# Minibinder variants against a Verruc_Plancto-restricted protein

The target was a Verruc_Plancto-restricted protein from Verrucomicrobiota.

Target sequence: MSTTSFSDVVDTIRNDDPRFEKGAYFFVRQGLDHTIKALKDSPERSSNHVTGQELLSGIREFALEQYGPMAFTLLNNWGVRRCEDFGDIVFHLVEAGVLGRTESDRKEDFAGAYDFEDAFLAPFRPASQRSDSNN

Starting binder: DDDDGLTDGEKDVPVFYILVRIAKLIWKLYKLAVAEKVEYAKEFFKLFNKIIKLLDYYAKKYPRHRKIFQKMKAYAKYLLARYTQFLIDAANN

Predicted complex (target, then binder):
């Protein structure tokens, strides 16, 4: 009996395409689950379909909630540096059969939602606290 | 002693779990410290310092991952400094 774990699936994917560390795949799966849950709580939702832009937004929210300012560093450590990398990870997981297909499975659907420094670092940069403090 | 995936699988599989768990702990601890304000500040400083020492230990134990553990330590120190500034600001108001 073969009990193929998500970890084993990720190992197989990475043998073929080693661009992303194992943590990236675990993170994206968790981020998708977070996004689907958030969207199912929406009263206006008419479809279980998650668009690439919705996933990118939910992944950002999930990362900031879980890791705060370390989200940027963890993602970079895992080889994830831009939104299209999330798309590539999603396609790997769909092709491996561990994610259900969505109707927005195109790489272009993951392009350009945000810059990683703006998304993951800027929320934690100090405001200019000194502009008013010495007056 | 080179890692060939099989040996590293036994040594390196815990590393990404360690990274994720410590990153979550640092962020949760910071949020709790800010929420409790000055209450228990000494205990929060102790916990942050314990985490920083733990990151030094893991950087030494897993030299292939030294850079990421050092970066996590830098972020823990950064959050500790922000908490200190938060306490200073609260004391001056």
């Amino acid at each position: 009996m073969s009990t193929t774990s998500f970890s084993d699936v990720v190992d197989t994917i990475r043998n073929d395409d080693p661009r992303f560390e194992k943590g990236a795949y675990f993170f994206v799966r968790q981020g998708l689950d977070h996004t689907i849950k958030a969207l199912k709580d929406s009263p206006e939702r008419s479809s279980n379909h998650v668009t690439g832009q919705e996933l990118l937004s939910g992944i950002r929210e999930f990362a900031l909630e879980q890791y705060g300012p370390m989200a940027f560093t963890l993602l970079n450590n895992w080889g994830v540096r831009r939104c299209e990398d999330f798309g590539d990870i999603v396609f790997h997981l769909v092709e491996a059969g561990v994610l259900g297909r969505t109707e927005s499975d195109r790489k272009e659907d993951f392009a350009g939602a945000y810059d990683f420094e703006d998304a993951f670092l800027a929320p934690f940069r100090p405001a200019s606290q000194r502009s008013d403090s010495n007056n | 002693d080179d890692d060939d995936g099989l040996t590293d699988g036994e040594k390196d599989v815990p590393v990404f779990y360690i990274l994720v768990r410590i990153a979550k702990l640092i962020w949760k601890l910071y949020k709790l410290a800010v929420a409790e304000k000055v209450e228990y500040a000494k205990e929060f400083f102790k916990l942050f310092n314990k985490i920083i020492k733990l990151l030094d230990y893991y950087a030494k134990k897993y030299p292939r991952h030294r850079k990421i553990f050092q970066k996590m330590k830098a972020y823990a120190k950064y959050l500790l400094a922000r908490y200190t500034q938060f306490l200073i600001d609260a004391a001056n108001n």

Nothing was measured experimentally; all structures and binding effects were computed predictions.

1. The first variant combined Ala23Phe and Ile26Trp in the binder's helix 1, where Ala23 lay against target Tyr67 and Met70, and Ile26 against the same methionine. Placed in the starting design, the swaps shifted predicted binding very unfavorably and were dropped. No reliable complex emerged, possibly because the large rings crowded a close-fitting patch.

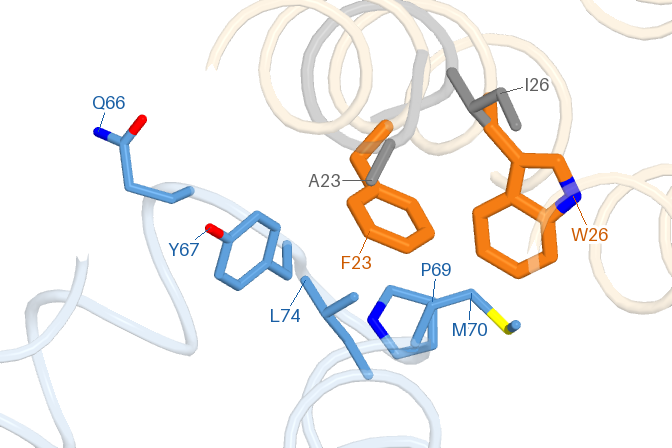
Ala23Phe and Ile26Trp, with old side chains gray, new ones orange, and target residues including Tyr67 and Met70 blue. The close-ups each come from a single predicted structure, whose polar contacts are dashed; the discussion ignores those that don't recur across predictions.

2. Ala23Tyr replaced the same alanine, while Arg82Phe in helix 3 removed an arginine hydrogen-bonded to the backbone of target Phe124. Predicted affinity went down sharply, so the start remained the working design. The binder's placement was uncertain. A ring at position 23 may again have been too bulky, though phenylalanine also could not supply the arginine's hydrogen bond.

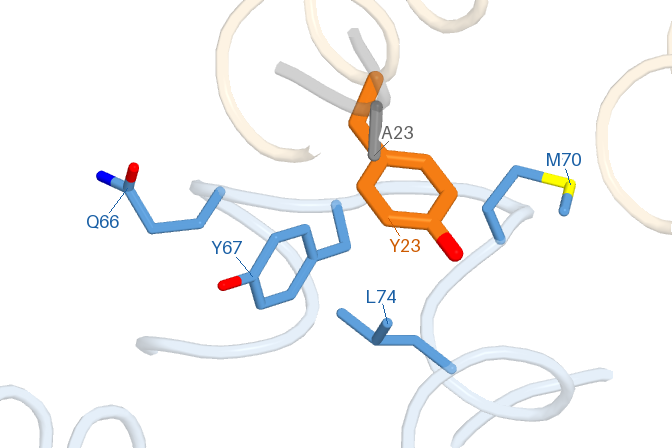
Ala23Tyr near target Tyr67, Met70 and Leu74.

3. Ile26Phe, Trp27His and Lys71Glu came together. Ile26 touched target Met70, and Lys71 in helix 3 touched target Thr73. Trp27 hydrogen-bonded to the target backbone at Leu64 and Glu65 and covered Tyr67, Gly68, Pro69 and Phe124. The predicted effect was favorable for binding, and this became the working design. On the target, Phe26 kept Met70, His27 kept only Gly68 and Pro69, and Glu71 grazed Thr73. The binder shifted, losing hydrogen bonds from its Lys31 and Tyr75 but setting Phe16 against target Trp78 and Tyr30 against target Pro69 and Phe124. That new packing may have outweighed the losses.

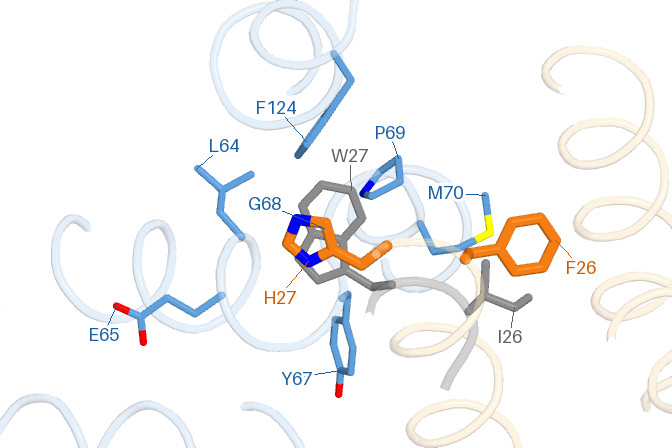
Trp27His and Ile26Phe near target Tyr67, Gly68, Pro69 and Met70.

4. Tyr30Lys replaced the ring resting on target Pro69 and Phe124, and Tyr78Ile replaced one that only brushed target Pro126. The computed binding verdict was much worse, and neither swap was kept. The model found no dependable arrangement. Aromatic rings stack well on proline, so losing Tyr30 was a plausible cause, although it was not tested alone.

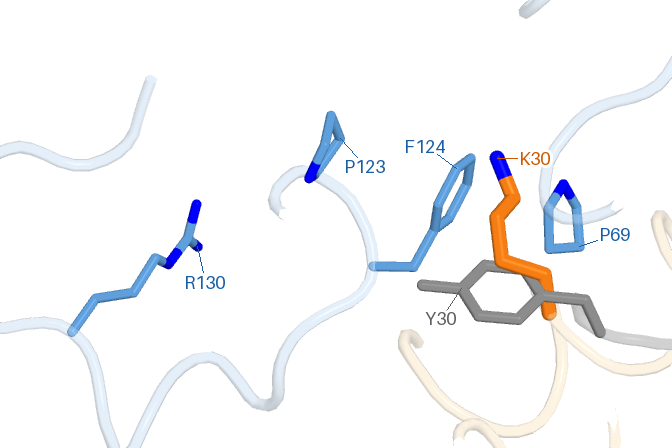
Tyr30Lys near target Pro69, Pro123 and Phe124.

5. Lys24Tyr, Phe26Tyr and Tyr30Ala all fell in helix 1. Lys24 skimmed target Gln66, Phe26 met target Met70, and Tyr30 covered target Pro69 and Phe124. In the working design, these swaps moved predicted binding far in the unfavorable direction and were discarded. No new contacts could be assigned with confidence. Removing the Tyr30 ring was again a suspect, but either new tyrosine could have contributed.

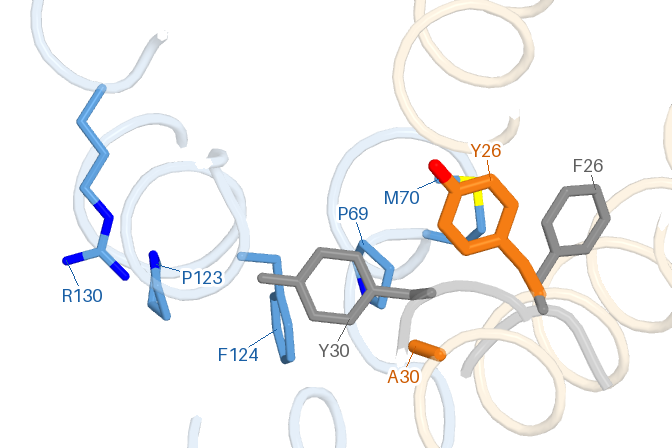
Tyr30Ala and Phe26Tyr near target Pro69, Met70 and Phe124.

6. Asp12Glu was paired with Arg82Tyr. Asp12 touched target Lys22, close to the like-charged Glu21, while Arg82 bonded to the target's Phe124 backbone and touched its Pro126. Predicted affinity stayed about the same, and the working design stood. Glu12 and Tyr82 kept the packing, and binder Val34 also reached target Pro126. The lost hydrogen bond appeared dispensable, or was offset by that contact.

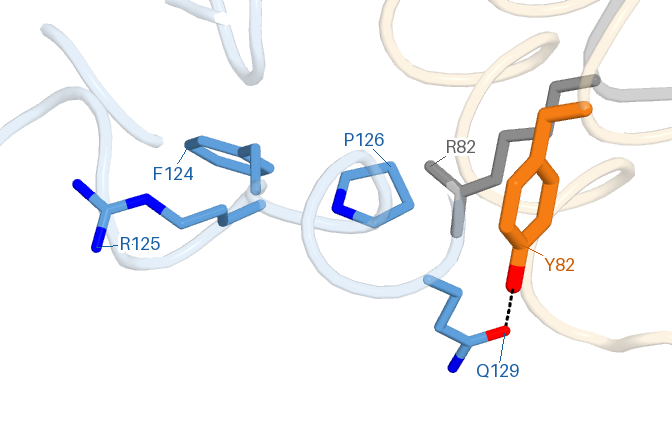
Arg82Tyr near target Phe124 and Pro126.

7. Val20Thr changed a residue lying against target Tyr67, and Phe26Ile restored the original side chain beside target Met70. The modelled effect on binding was favorable, and both swaps were carried forward. Thr20 kept its packing and added a hydrogen bond to target Tyr67, while Ile26 stayed on the methionine. Binder Lys24 and Glu71 settled against target Gln66 and Thr73, respectively. Threonine offered a hydroxyl in a valine-like shape, which may have suited the tyrosine, but the gain could have come from either swap.

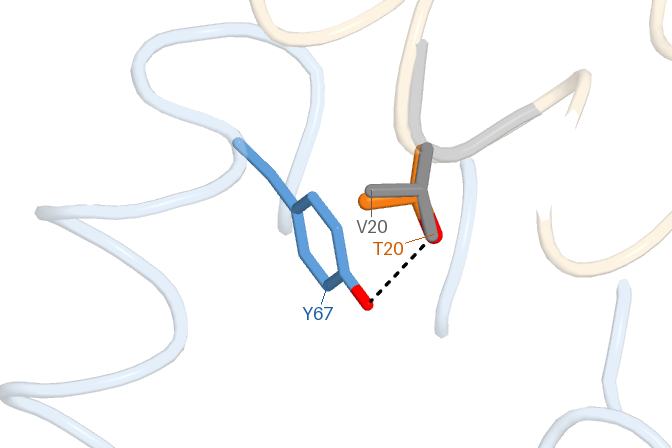
Val20Thr beside target Tyr67.

8. Phe16Ser removed a ring that contacted target Gly23, Phe26, Phe27, Gln30 and Trp78, and Lys24His replaced the lysine on target Gln66. The verdict on predicted binding was roughly steady, and the variant was set aside. Ser16 hydrogen-bonded to target Trp78, while His24 hardly reached the glutamine. The binder moved, giving up target Lys22 but bringing Thr20, Ala23 and His27 onto target Trp78, Leu74 and Glu65, respectively, which perhaps compensated for the missing ring.

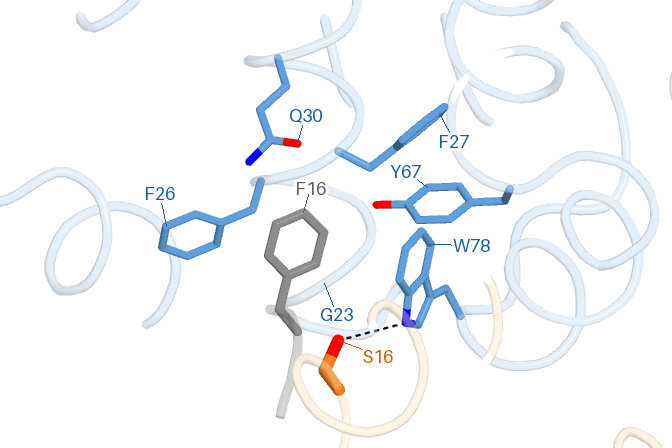
Phe16Ser near target Phe26, Phe27, Gln30 and Trp78.

9. Thr20Leu removed the hydroxyl bonded to target Tyr67, and His27Phe changed the ring over target Tyr67, Gly68 and Pro69. The pair left predicted binding about where it was and was not adopted. Leu20 still touched the tyrosine, and the new phenylalanine extended to target Phe124. Either the hydrogen bond mattered little or extra nonpolar contact made up for it.

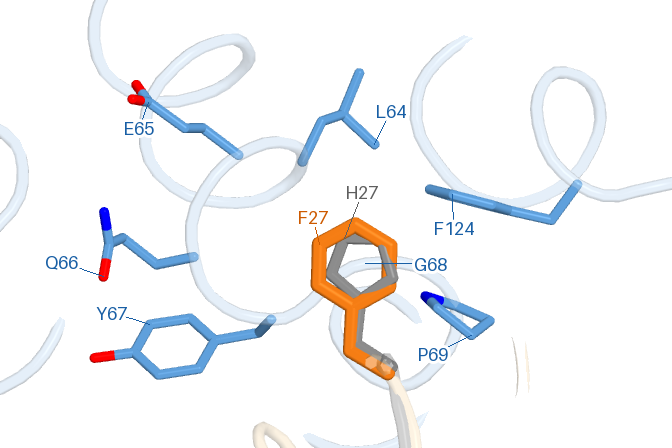
His27Phe near target Tyr67, Gly68, Pro69 and Phe124.

10. Ile26Met and Tyr75Glu changed two neighbors of target Met70; Tyr75, in helix 3, also touched target Pro69. Predicted affinity was essentially unchanged, and the working design was retained. Both new side chains met the methionine, Glu75 lost the proline, and binder Arg82 gained target Pro126. A ring at position 75 therefore seemed optional.

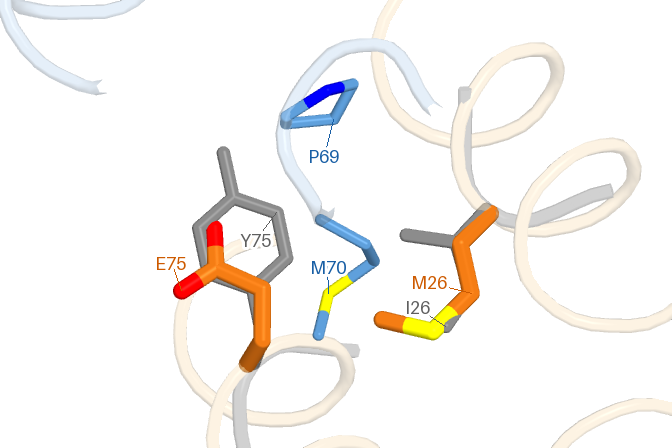
Tyr75Glu and Ile26Met near target Pro69 and Met70.

11. Ile26Lys and His27Arg replaced the isoleucine on target Met70 and the histidine on target Tyr67, Gly68 and Pro69. The computed effect was strongly unfavorable for binding, and both were dropped. The binder could not be placed reliably, probably because two long, charged side chains were costly to bury against this uncharged stretch.

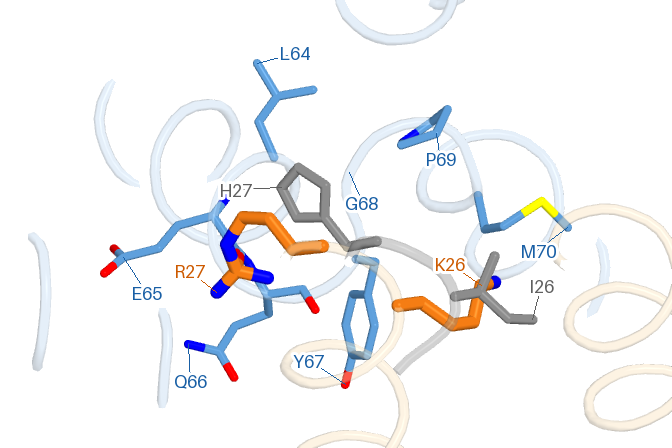
His27Arg and Ile26Lys near target Tyr67, Pro69 and Met70.

12. Phe16Tyr added a hydroxyl to the ring against target Gly23, Phe26, Phe27, Gln30 and Trp78, while Val34Asn changed a residue with no lasting target contact. Predicted binding held about steady, so neither was kept. Tyr16 preserved the packing and hydrogen-bonded to target Gln30, and Asn34 stayed unengaged. The new bond may only have repaid the cost of taking the hydroxyl out of water.

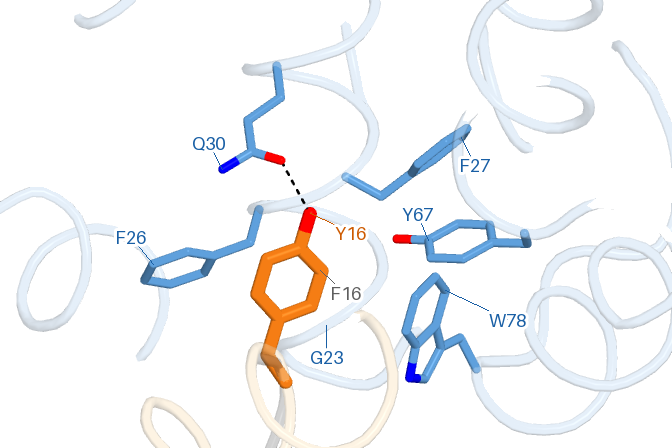
Phe16Tyr near target Phe26, Phe27, Gln30 and Trp78.

13. Ala23Gln enlarged the residue facing target Tyr67 and Met70, and Tyr75Met replaced the ring on target Pro69 and Met70. Added to the working design, they shifted modelled binding very unfavorably and were rejected. Both kept those partners, and Gln23 also reached target Leu74. However, binder Leu19, Lys24 and Ile68 lost target Leu74, Gln66 and Thr73, respectively. The longer, polar glutamine may have disturbed the fit around it.

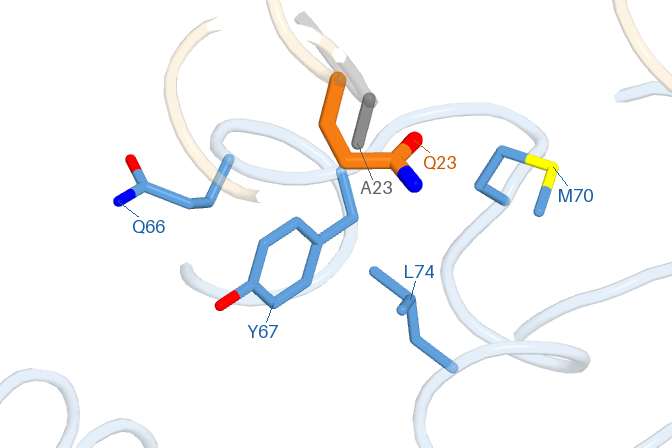
Ala23Gln near target Tyr67, Met70 and Leu74.

14. Ala23Leu, facing target Tyr67 and Met70, came with His27Thr, which removed the ring from target Tyr67, Gly68 and Pro69. Predicted affinity fell steeply, and the working design stood. Leu23 retained the alanine's partners, but Thr27 made no consistent contact. Binder Ile26 and Tyr30 came off target Met70 and Pro69, and binder Gly9 lost its backbone hydrogen bond to target Lys22. Extra bulk at 23, the missing ring at 27, or both were likely responsible.

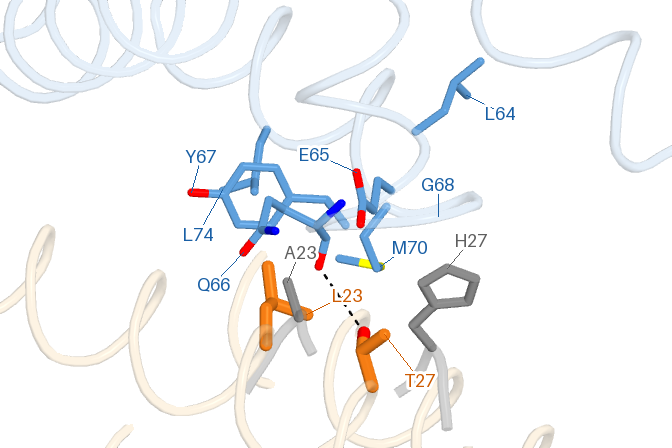
Ala23Leu and His27Thr near target Tyr67, Gly68 and Met70.

15. Glu71Asp and Met72Lys altered helix 3, where Glu71 touched target Thr73 and Met72 touched target Met70. The verdict on computed binding was far worse, and the swaps were abandoned. No trustworthy complex was obtained. Putting a charge beside the target methionine may have hurt, as in variant 11, though the shorter aspartate could not be excluded.

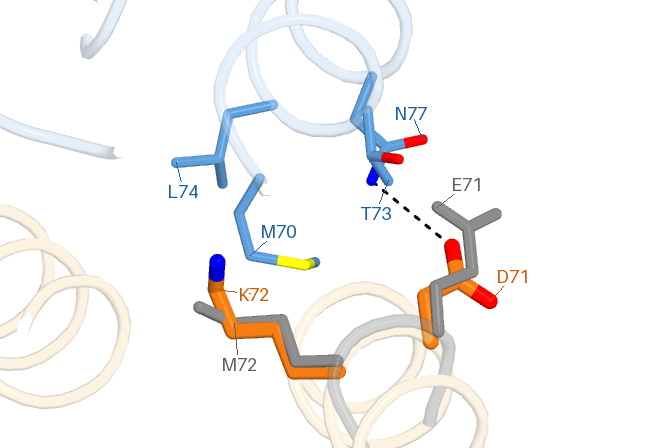
Met72Lys and Glu71Asp near target Met70, Thr73 and Leu74.

16. Arg21Gly removed a helix 1 side chain with no stable target contact, and Lys24Arg replaced the lysine against target Gln66. The predicted effect favored binding, and the variant became the working design. Gly21 remained out of contact, while Arg24 lay against target Tyr67. Binder Val13 gained target Lys22 and Thr20 gained target Trp78, though some packing on target Thr73 and Leu74 disappeared. Arginine's flat guanidinium group may have suited the tyrosine ring, but its contribution was not separated from the glycine's.

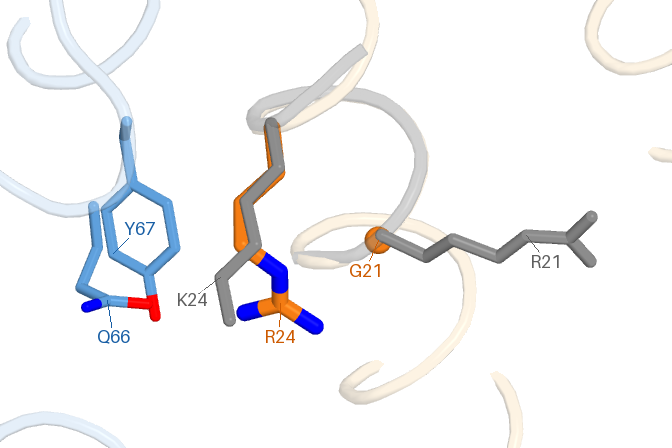
Lys24Arg and Arg21Gly, with target Gln66 and Tyr67.

17. Thr20Phe, Arg24Ser and His27Trp changed three residues touching target Tyr67. Thr20 also met target Trp78, and His27 covered target Gly68 and Pro69 and bonded to the Glu65 backbone. Together the swaps shifted predicted binding very unfavorably and were not kept. Phe20 spread onto target Phe26, Phe27, Gln30 and Leu74, Ser24 hydrogen-bonded to target Gln66, and Trp27 bonded to the target backbone at Leu64 and Glu65. The binder moved: its Lys31 formed a salt bridge with target Glu65, its Asp12 and Val13 left target Lys22, and its Glu10 approached the like-charged target Asp8. That displacement may have been costly, but the contacts did not clearly explain so large a drop.

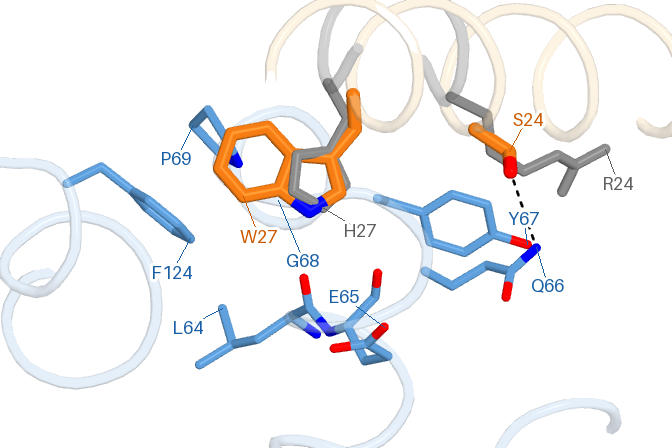
His27Trp and Arg24Ser near target Leu64, Glu65, Gln66 and Tyr67.

The best design overall was variant 16, which carried Val20Thr, Arg21Gly, Lys24Arg, Trp27His and Lys71Glu. It was predicted to bind far better than the start, with a confidently modelled interface.

Final binder: DDDDGLTDGEKDVPVFYILTGIARLIHKLYKLAVAEKVEYAKEFFKLFNKIIKLLDYYAKKYPRHRKIFQEMKAYAKYLLARYTQFLIDAANN

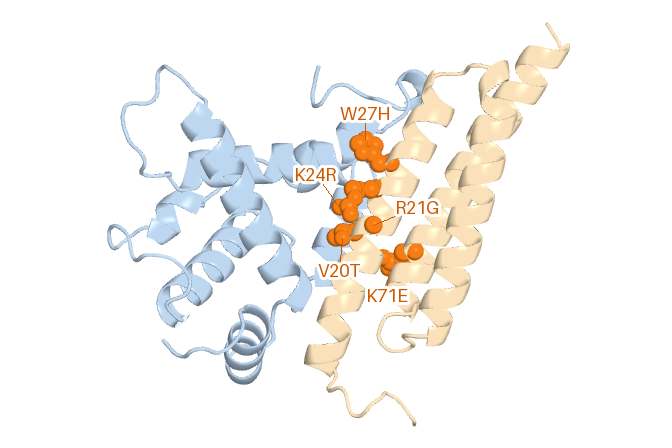
The whole final complex, with the target pale blue, the binder pale orange, and side chains that differ from the start as orange spheres.

The predictions favored a binder that fitted closely around target Tyr67 to Met70, using helix 1 with support from Ile68, Met72 and Tyr75 in helix 3. Because swaps always came in groups, the preferences at single positions were inferences. On the binder, they pointed to alanine at 23, a nonpolar residue such as isoleucine or methionine at 26, a modest ring such as histidine or phenylalanine at 27, and tyrosine at 30 against target Pro69 and Phe124. Threonine or leucine at 20 and arginine at 24 suited target Tyr67. Binder Phe16 covered the target's aromatic patch around Phe26, Phe27 and Trp78, although binder positions 16, 75 and 82 each tolerated some change.

The predictions disfavored variants that enlarged binder position 23, removed the ring at 27 or 30, or put lysine against target Met70. They did not reliably reward extra hydrogen bonds or larger side chains.